The target is a bacterial acetyltransferase of the GNAT family, with this sequence: MMIIIRKATKADAQACWDIRNAAINKGCAGFYDAGDLIIWTEGELTEQFSRIVDAHFYVAEQSNNVPPLKRVIGMVMLDEPYAQVEALFVSPDAMGLGVGKSLLQFIETKAFNLGIAQLRLESTLNAVGFYRHCGFGGEGLEEDSIYCSPRGIALECMVMYKNLGRPLAC

The starting design is a helical minibinder of 84 residues: MSDALRRRGQRVLKGAVRALKKYGGRRDLSPKARRILGEIARKHQRLAELLADPGSDPEEVMRVIRELVQDIHEFKELVRRERR

Predicted complex (target, then binder):
């Protein structure tokens, strides 16, 4: 089994939409009102989401050589002008394989090579521990906030930062 | 209205206040962005009034919440695009 990270295309859009919704429903349950999660995940893949995937997403692809099998198991986006990590989701059935960390490390390397000194993200409450484990947050690098969805819901979140240091100083 | 709706309204007000504080004094906003920020300010005031009145119509509260959340989202997306 091999996991590679590659630029998404429009062909990945349905998988990304399905993973997003599965990850929200699995990971956010018990942390948010069920009615809000229904609103956040309802509906079908849109052309707008497909264009965003095509233009901006990277995907984690799991593959086997025998039998030949490939599937998308996660995705992430970097909004470069805002230095913000967006849309980091991992398929629930691929959790525990380090996919989220790999995707985040990929984005961090990309951001560093672009000259970005600090990354920002908005974490759901259930994911704060994961991001802390990945080196986000800490004193002065976390702030309670509110995410306002285009779907008409507002969710409590944590804005978290990570400084991308260079050079490695000992 | 229900406690859940009141809490939702309070979260939306907090989001509106954050946007108004961060961008309210900016002189480099496009005319479209400034118009949306003005709508955020107006609807934020209306929602605050509705949440302060125990007799407020829950349907009106839900409508203002939805509209204000949409304005905040549109504003943030517009500002991000215009800075690129």
């Amino acid at each position: 089994m091999m996991i590679i990270i590659r630029k998404a295309t429009k062909a990945d859009a349905q998988a990304c939409w399905d993973i997003r919704n599965a990850a929200i429903n699995k990971g956010c349950a018990g942390f948010y009102d069920a009615g809000d999660l229904i609103i956040w995940t309802e509906g079908e893949l849109t052309e707008q989401f497909s264009r965003i995937v095509d233009a901006h997403f990277y995907v984690a692809e799991q593959s086997n050589n025998v039998p030949p099998l490939k599937r998308v198991i996660g995705m992430v986006m970097l909004d470069e002008p805002y230095a913000q990590v967006e849309a980091l989701f991992v398929s629930p059935d691929a959790m525990g394989l380090g996919v989220g960390k790999s995707l985040l490390q990929f984005i961090e390397t990309k951001a560093f090579n672009l000259g970005i000194a600090q990354l920002r993200l908005e974490s759901t409450l259930n994911a704060v521990g994961f991001y802390r484990h990945c080196g986000f947050g800490g004193e002065g690098l976390e702030e309670d906030s509110i995410y306002c969805s285009p779907r008409g819901i507002a969710l409590e979140c944590m804005v978290m930062y990570k400084n991308l240091g260079r050079p490695l100083a000992c | 209205m229900s406690d859940a709706l009141r809490r939702r309204g309070q979260r939306v007000l907090k989001g509106a206040v954050r946007a108004l504080k961060k961008y309210g004094g900016r002189r480099d906003l496009s005319p479209k962005a400034r118009r949306i920020l003005g709508e955020i300010a107006r609807k934020h005031q209306r929602l605050a009034e509705l949440l302060a009145d125990p007799g407020s119509d829950p349907e009106e509260v839900m409508r203002v919440i939805r509209e204000l959340v949409q304005d905040i989202h549109e504003f943030k997306e517009l500002v991000r695009r215009e800075r690129r």

The site on the target has three parts. One is a stretch of strand and loop from D144 to E156, which offers backbone groups for hydrogen bonding and largely nonpolar side chains such as I146, C148, P150, I153 and A154. Another is an acidic patch around D33 and D36. The third combines the acidic D79 and E86 with the rings of P81 and Y82.

All structures and effects on binding described here come from computational prediction, not from experiments. Each trial mutates the baseline, meaning the best design so far, and is compared with it. The first baseline is the starting design, which the model cannot place on the target with confidence.

What happens with R11E, which reverses a charge in the binder's first helix? Predicted binding is reduced. Neither version has a reliable position on the target, so there are no contacts to compare. A negative side chain may be a poor match for such an acidic site, but that is only an inference.

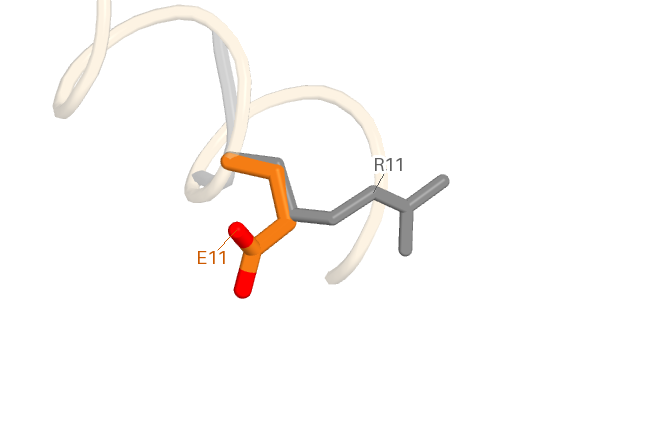
R11E with the old binder laid onto the new pose, the old side chain in gray and the new in orange; target residues are blue in these close-ups, though none is near enough to be drawn here. Throughout, dashed lines are the polar contacts of just the one model drawn; the discussion ignores those that don't recur across predictions.

How does an aromatic ring fare at the same position, in R11Y? This mutation is also computed to be unfavorable, and the binder's placement stays uncertain. Glutamate and tyrosine are very different replacements, which suggests that the common problem is the loss of arginine's long, positively charged side chain.

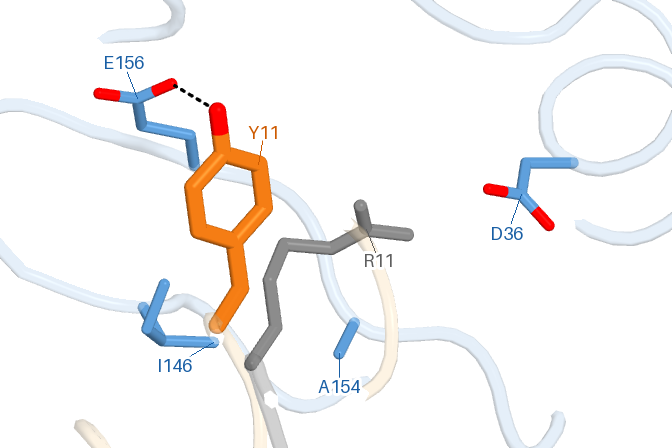
R11Y, with target residues D36, I146, A154 and E156.

What about the same exchange in the third helix, R80Y? Predicted binding is essentially unchanged. In this variant the binder's Y80 rests against the target's Y82 and forms a hydrogen bond to its backbone. These plausible contacts bring no clear advantage over the baseline, so R80 stays.

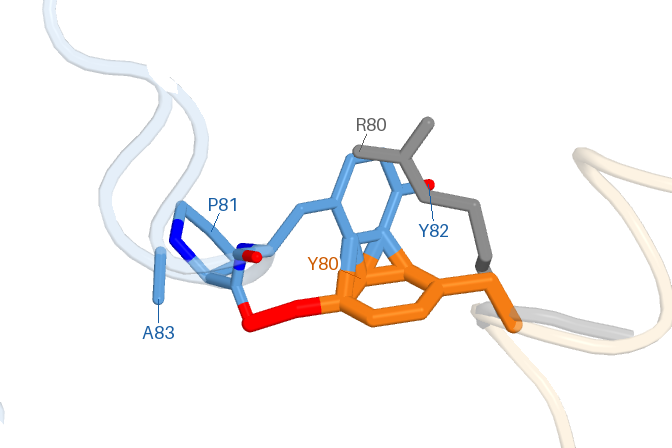
R80Y with the old binder laid onto the new pose, beside target residues P81, Y82 and A83.

Does R84E, a charge reversal in the loop at the binder's C-terminus, make a difference? It does, reducing predicted binding. The model is unsure where either version sits, so contacts cannot explain the result, although an acid again replaces a base in a binder facing an acidic site.

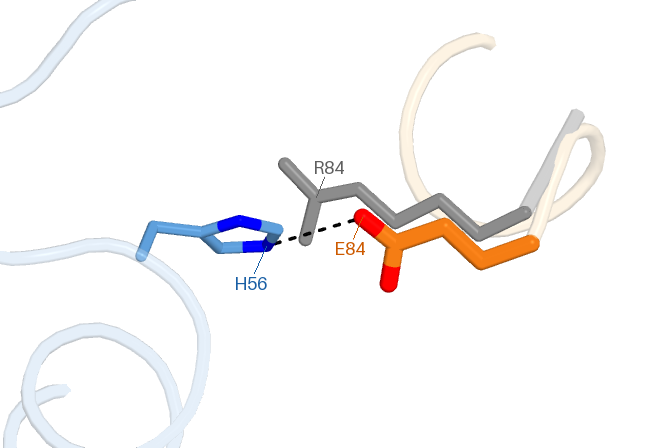
R84E with the old binder laid onto the new pose, near target residue H56.

What does the conservative K22R do in the first helix? It is computed to be about neutral. The side chain keeps its positive charge, the binder still has no well-defined position on the target, and the mutation is not carried forward.

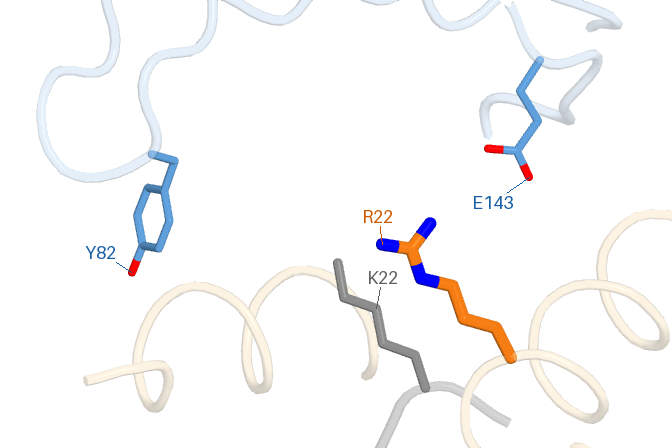
K22R, with target residues Y82 and E143.

How does the design respond to V12I/H73R, which alters the first and third helices together? Predicted binding is reduced. Isoleucine adds a little bulk at position 12, and arginine replaces a compact ring at position 73 with a long, charged chain. There is no dependable structure to inspect, and this trial cannot divide the effect between the two.

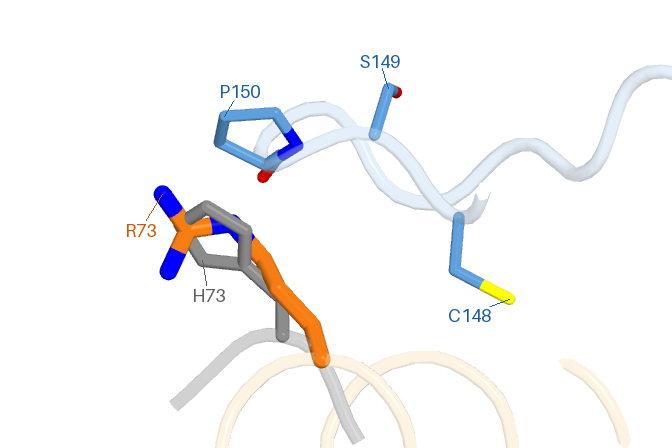
H73R, with target residues C148, S149 and P150.

What comes of R66V, which puts a short, nonpolar side chain in the third helix? The modelled interface improves, and the binder now takes a defined position on the target. Its V66 only grazes the target's G152, so direct contact explains little of the gain. One possibility is that the long arginine obstructs the helix's approach to this surface. R66V is carried forward in the new baseline.

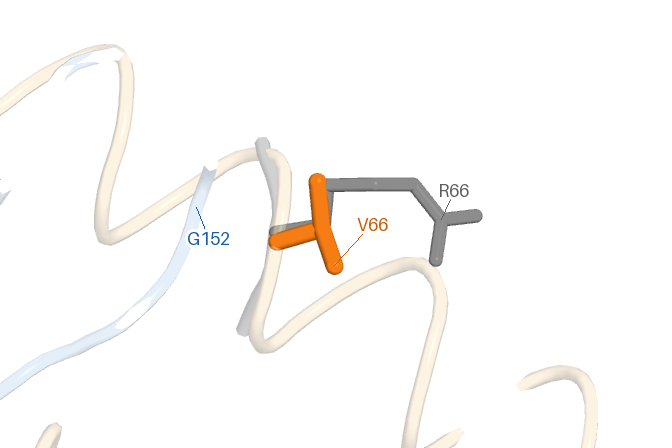
R66V beside target residue G152.

With V66 in place, what does V12I do by itself? It is computed to be unfavorable. The binder's V12 makes only faint contact with the target's A154, and with isoleucine the model no longer places the binder reliably. Since the difference is a single extra carbon, there is probably little spare room here.

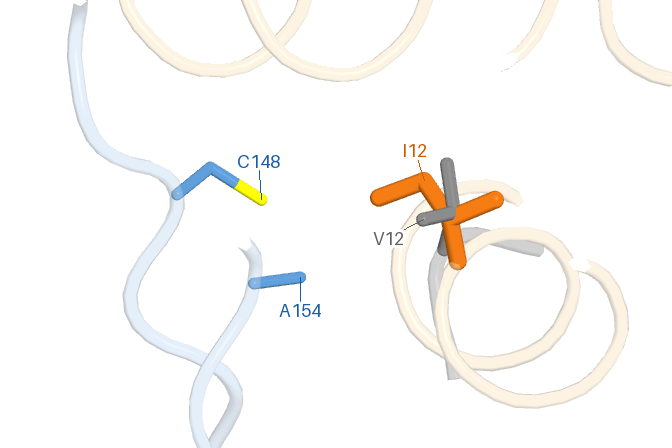
V12I, with target residues C148 and A154.

How does K14Y, a little further along the first helix, compare? Predicted binding is reduced. The binder's lysine lies against the target's I146, and so does the tyrosine, so the contacts do not account for the difference. A flexible chain may simply fit this spot more easily than a rigid ring.

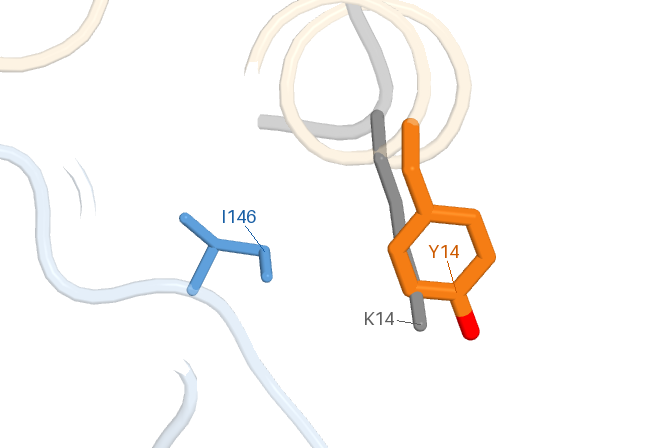
K14Y beside target residue I146.

What is the effect of R18L/V66T? Predicted binding stays about the same. In the first helix, the binder's R18 forms a salt bridge with the target's E143, hydrogen bonds to the backbone of D144 and lies against S145, whereas leucine keeps only the contact with S145. In the third helix, T66 has no consistent partner on the target.

Elsewhere, the binder's R7 gains a salt bridge with the target's D33, while its V69 and H73 lose their packing against the target's I153 and S149, respectively. The gains and losses may roughly cancel, and the baseline stands.

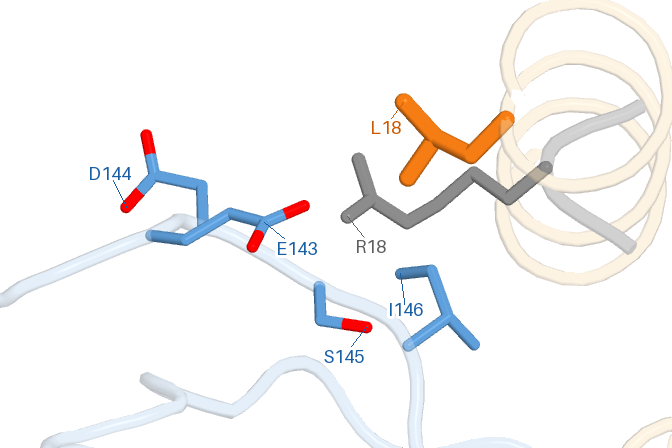
R18L from the R18L/V66T trial, with target residues E143, D144, S145 and I146.

And what if the pair is A4V/R18L? Predicted binding is improved. Near the start of the first helix, the binder's A4 has no lasting contact, while V4 just reaches the target's D33. L18 again rests on the target's S145 without arginine's polar interactions.

The salt bridge from the binder's R7 to the target's D33 appears again, hinting that it follows from the shared R18L, and this time the third helix keeps its packing. Neither mutation is tested alone, so the credit belongs to the pair. Both join R66V in the baseline.

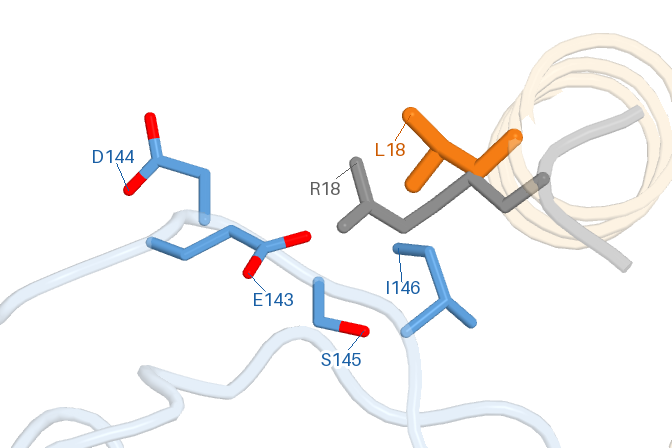
R18L from the A4V/R18L trial, with target residues E143, D144, S145 and I146.

What follows from two mutations in the third helix, V66N/H73I? The modelled interface deteriorates. N66 brushes the target's G152 much as valine does. I73 still lies against the target's C148, S149 and P150, but its side chain cannot make histidine's hydrogen bond to the C148 backbone.

The binder's R8 gains contact with the target's I153, while its V69 loses contact with that residue and its R80 loses a salt bridge to the target's E86. This pattern suggests a less well seated third helix, though either mutation could be responsible.

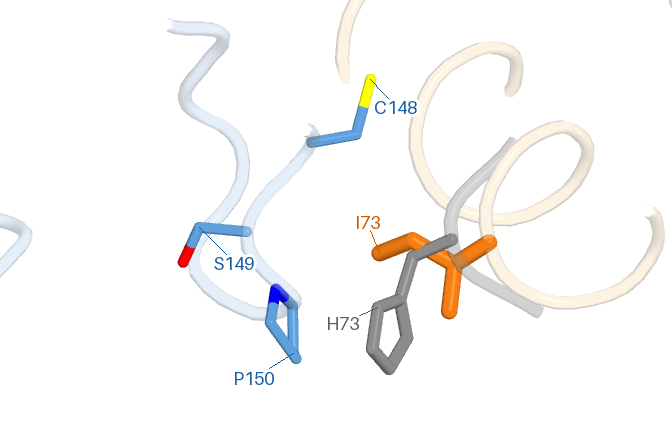
H73I, with target residues C148, S149 and P150.

How does R8F, an aromatic replacement in the first helix, turn out? Predicted binding is sharply reduced. In the baseline, the binder's R8 forms a salt bridge with the target's D36. Phenylalanine has no charge to offer the aspartate, and the whole binder's placement becomes uncertain. The charge pair seems to help anchor the helix.

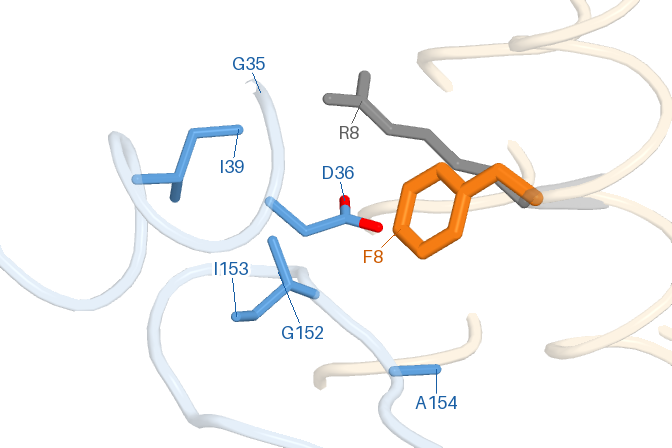
R8F with the variant laid onto the earlier design's pose, among target residues G35, D36, I39, G152, I153 and A154.

What about R11H, one helical turn away? It is computed to be strongly unfavorable. The binder's R11 forms salt bridges with the target's D33 and D36, hydrogen bonds to the backbone of A154 and lies against E156. With histidine, the model cannot settle on a bound arrangement.

Histidine is shorter and mostly uncharged at neutral pH, so it is unlikely to link the acidic patch to the strand as arginine does. The same need for reach and positive charge would also explain R11E and R11Y.

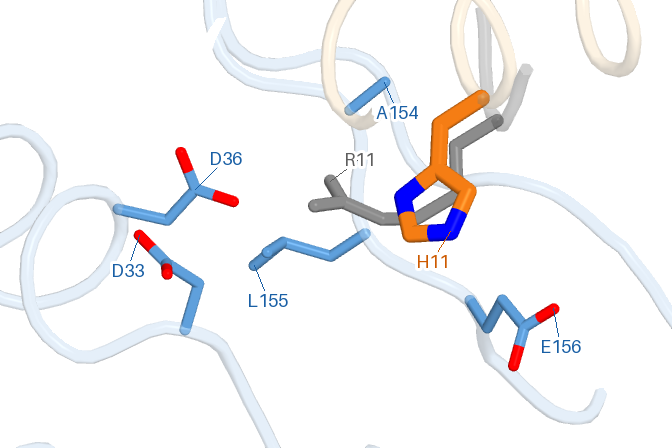
R11H, with target residues D33, D36, A154, L155 and E156.

What does a larger ring do in the third helix, with H73W? The modelled interface improves. Like histidine, tryptophan sits against the target's C148, S149 and P150, although the hydrogen bond to the C148 backbone is gone. Its broad face probably covers this surface better, and aromatic rings often pair well with proline. The hydrogen bond thus appears dispensable, so its loss need not be what sets back V66N/H73I. H73W enters the baseline.

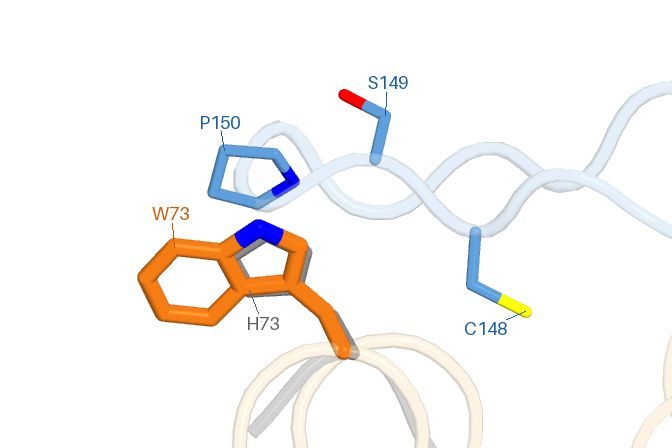
H73W, with target residues C148, S149 and P150.

How does L18H, a polar ring in place of leucine, affect the design? Predicted binding is greatly reduced. The binder's L18 sits against the target's S145, while histidine hardly reaches it. That modest change does not fully explain so large an effect. Leucine and arginine both pack here and both favor helices, so histidine may be a poorer fit in shape, in helix preference or in both.

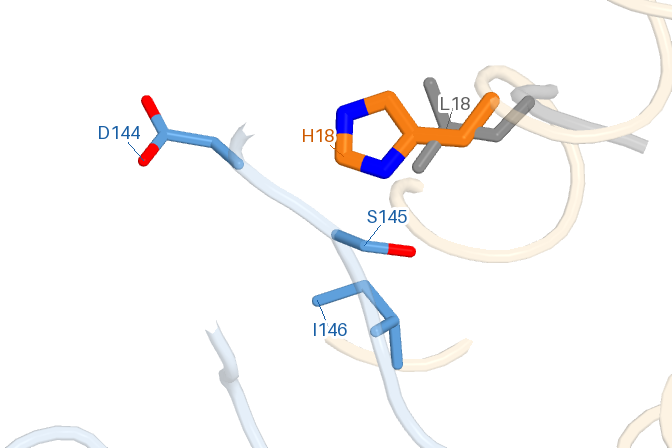
L18H, with target residues D144, S145 and I146.

What happens when V12A shortens a side chain in the first helix? The mutation is computed to be favorable and is kept. Alanine, like valine, only skims the target's A154, but the binder's V69 now packs against that residue. Together with the result for V12I, this suggests that a smaller side chain at position 12 lets the target's strand settle closer to the third helix.

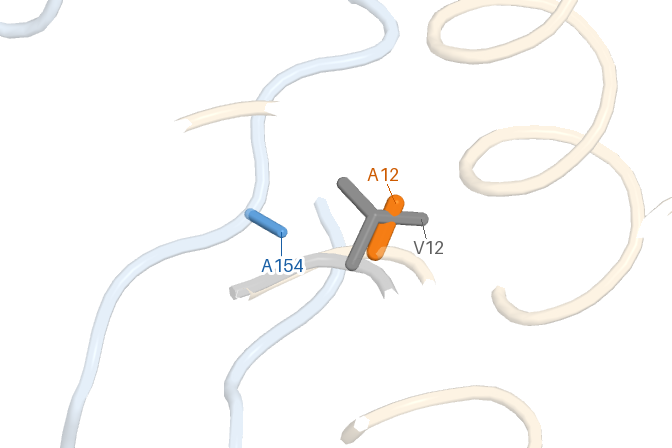
V12A beside target residue A154.

The best design of the series carries A4V/V12A/R18L/R66V/H73W. Its predicted binding is far better than that of the start, and its interface is modelled with confidence. Its sequence is: MSDVLRRRGQRALKGAVLALKKYGGRRDLSPKARRILGEIARKHQRLAELLADPGSDPEEVMRVIVELVQDIWEFKELVRRERR

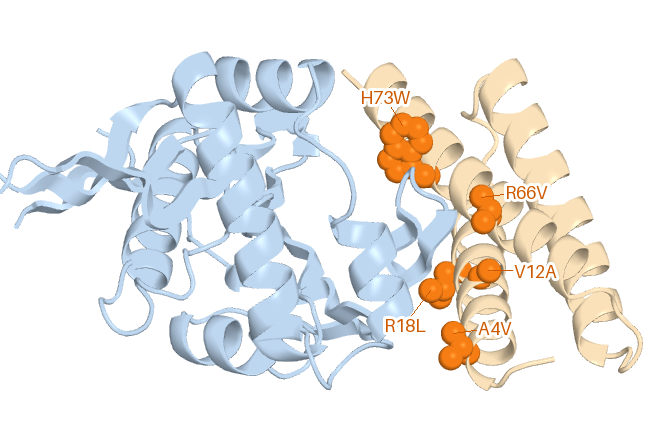
The whole final complex, with the target in pale blue, the binder in pale orange and the side chains that differ from the start as orange spheres.

Against this target, the predictions favor a binder that meets the acidic patches with arginines and covers the strand and loop with well-fitted, mostly nonpolar side chains. On the first helix, R7 pairs with the target's D33, R8 with D36, and R11 with both. R11 also hydrogen bonds to the target's A154 backbone and lies against I146, A154, L155 and E156. The evidence for keeping arginine is strongest at positions 8 and 11. Further along, the binder's K14 suits the target's I146, and its L18 suits S145.

On the third helix, the model favors a large aromatic, W73, over the target's C148, S149 and P150. The binder's V69 and I72 add nonpolar packing around C148, and its Q70 hydrogen bonds to the P150 backbone. Toward the C-terminus, the binder's R80 and R84 form salt bridges with the target's D79 and, along with R83, cover the target's P81 and Y82. Tyrosine is tolerated at position 80, at least in the starting design.

Where the binder only skims the target, the predictions prefer compact side chains, namely alanine at 12 and valine at 66, while valine at 4 is supported only in combination with L18. They argue against replacing R8 or R11, adding bulk at 12, putting tyrosine at 14 or histidine at 18, and placing a negative charge at 11 or 84, where the binder faces the target's aspartates.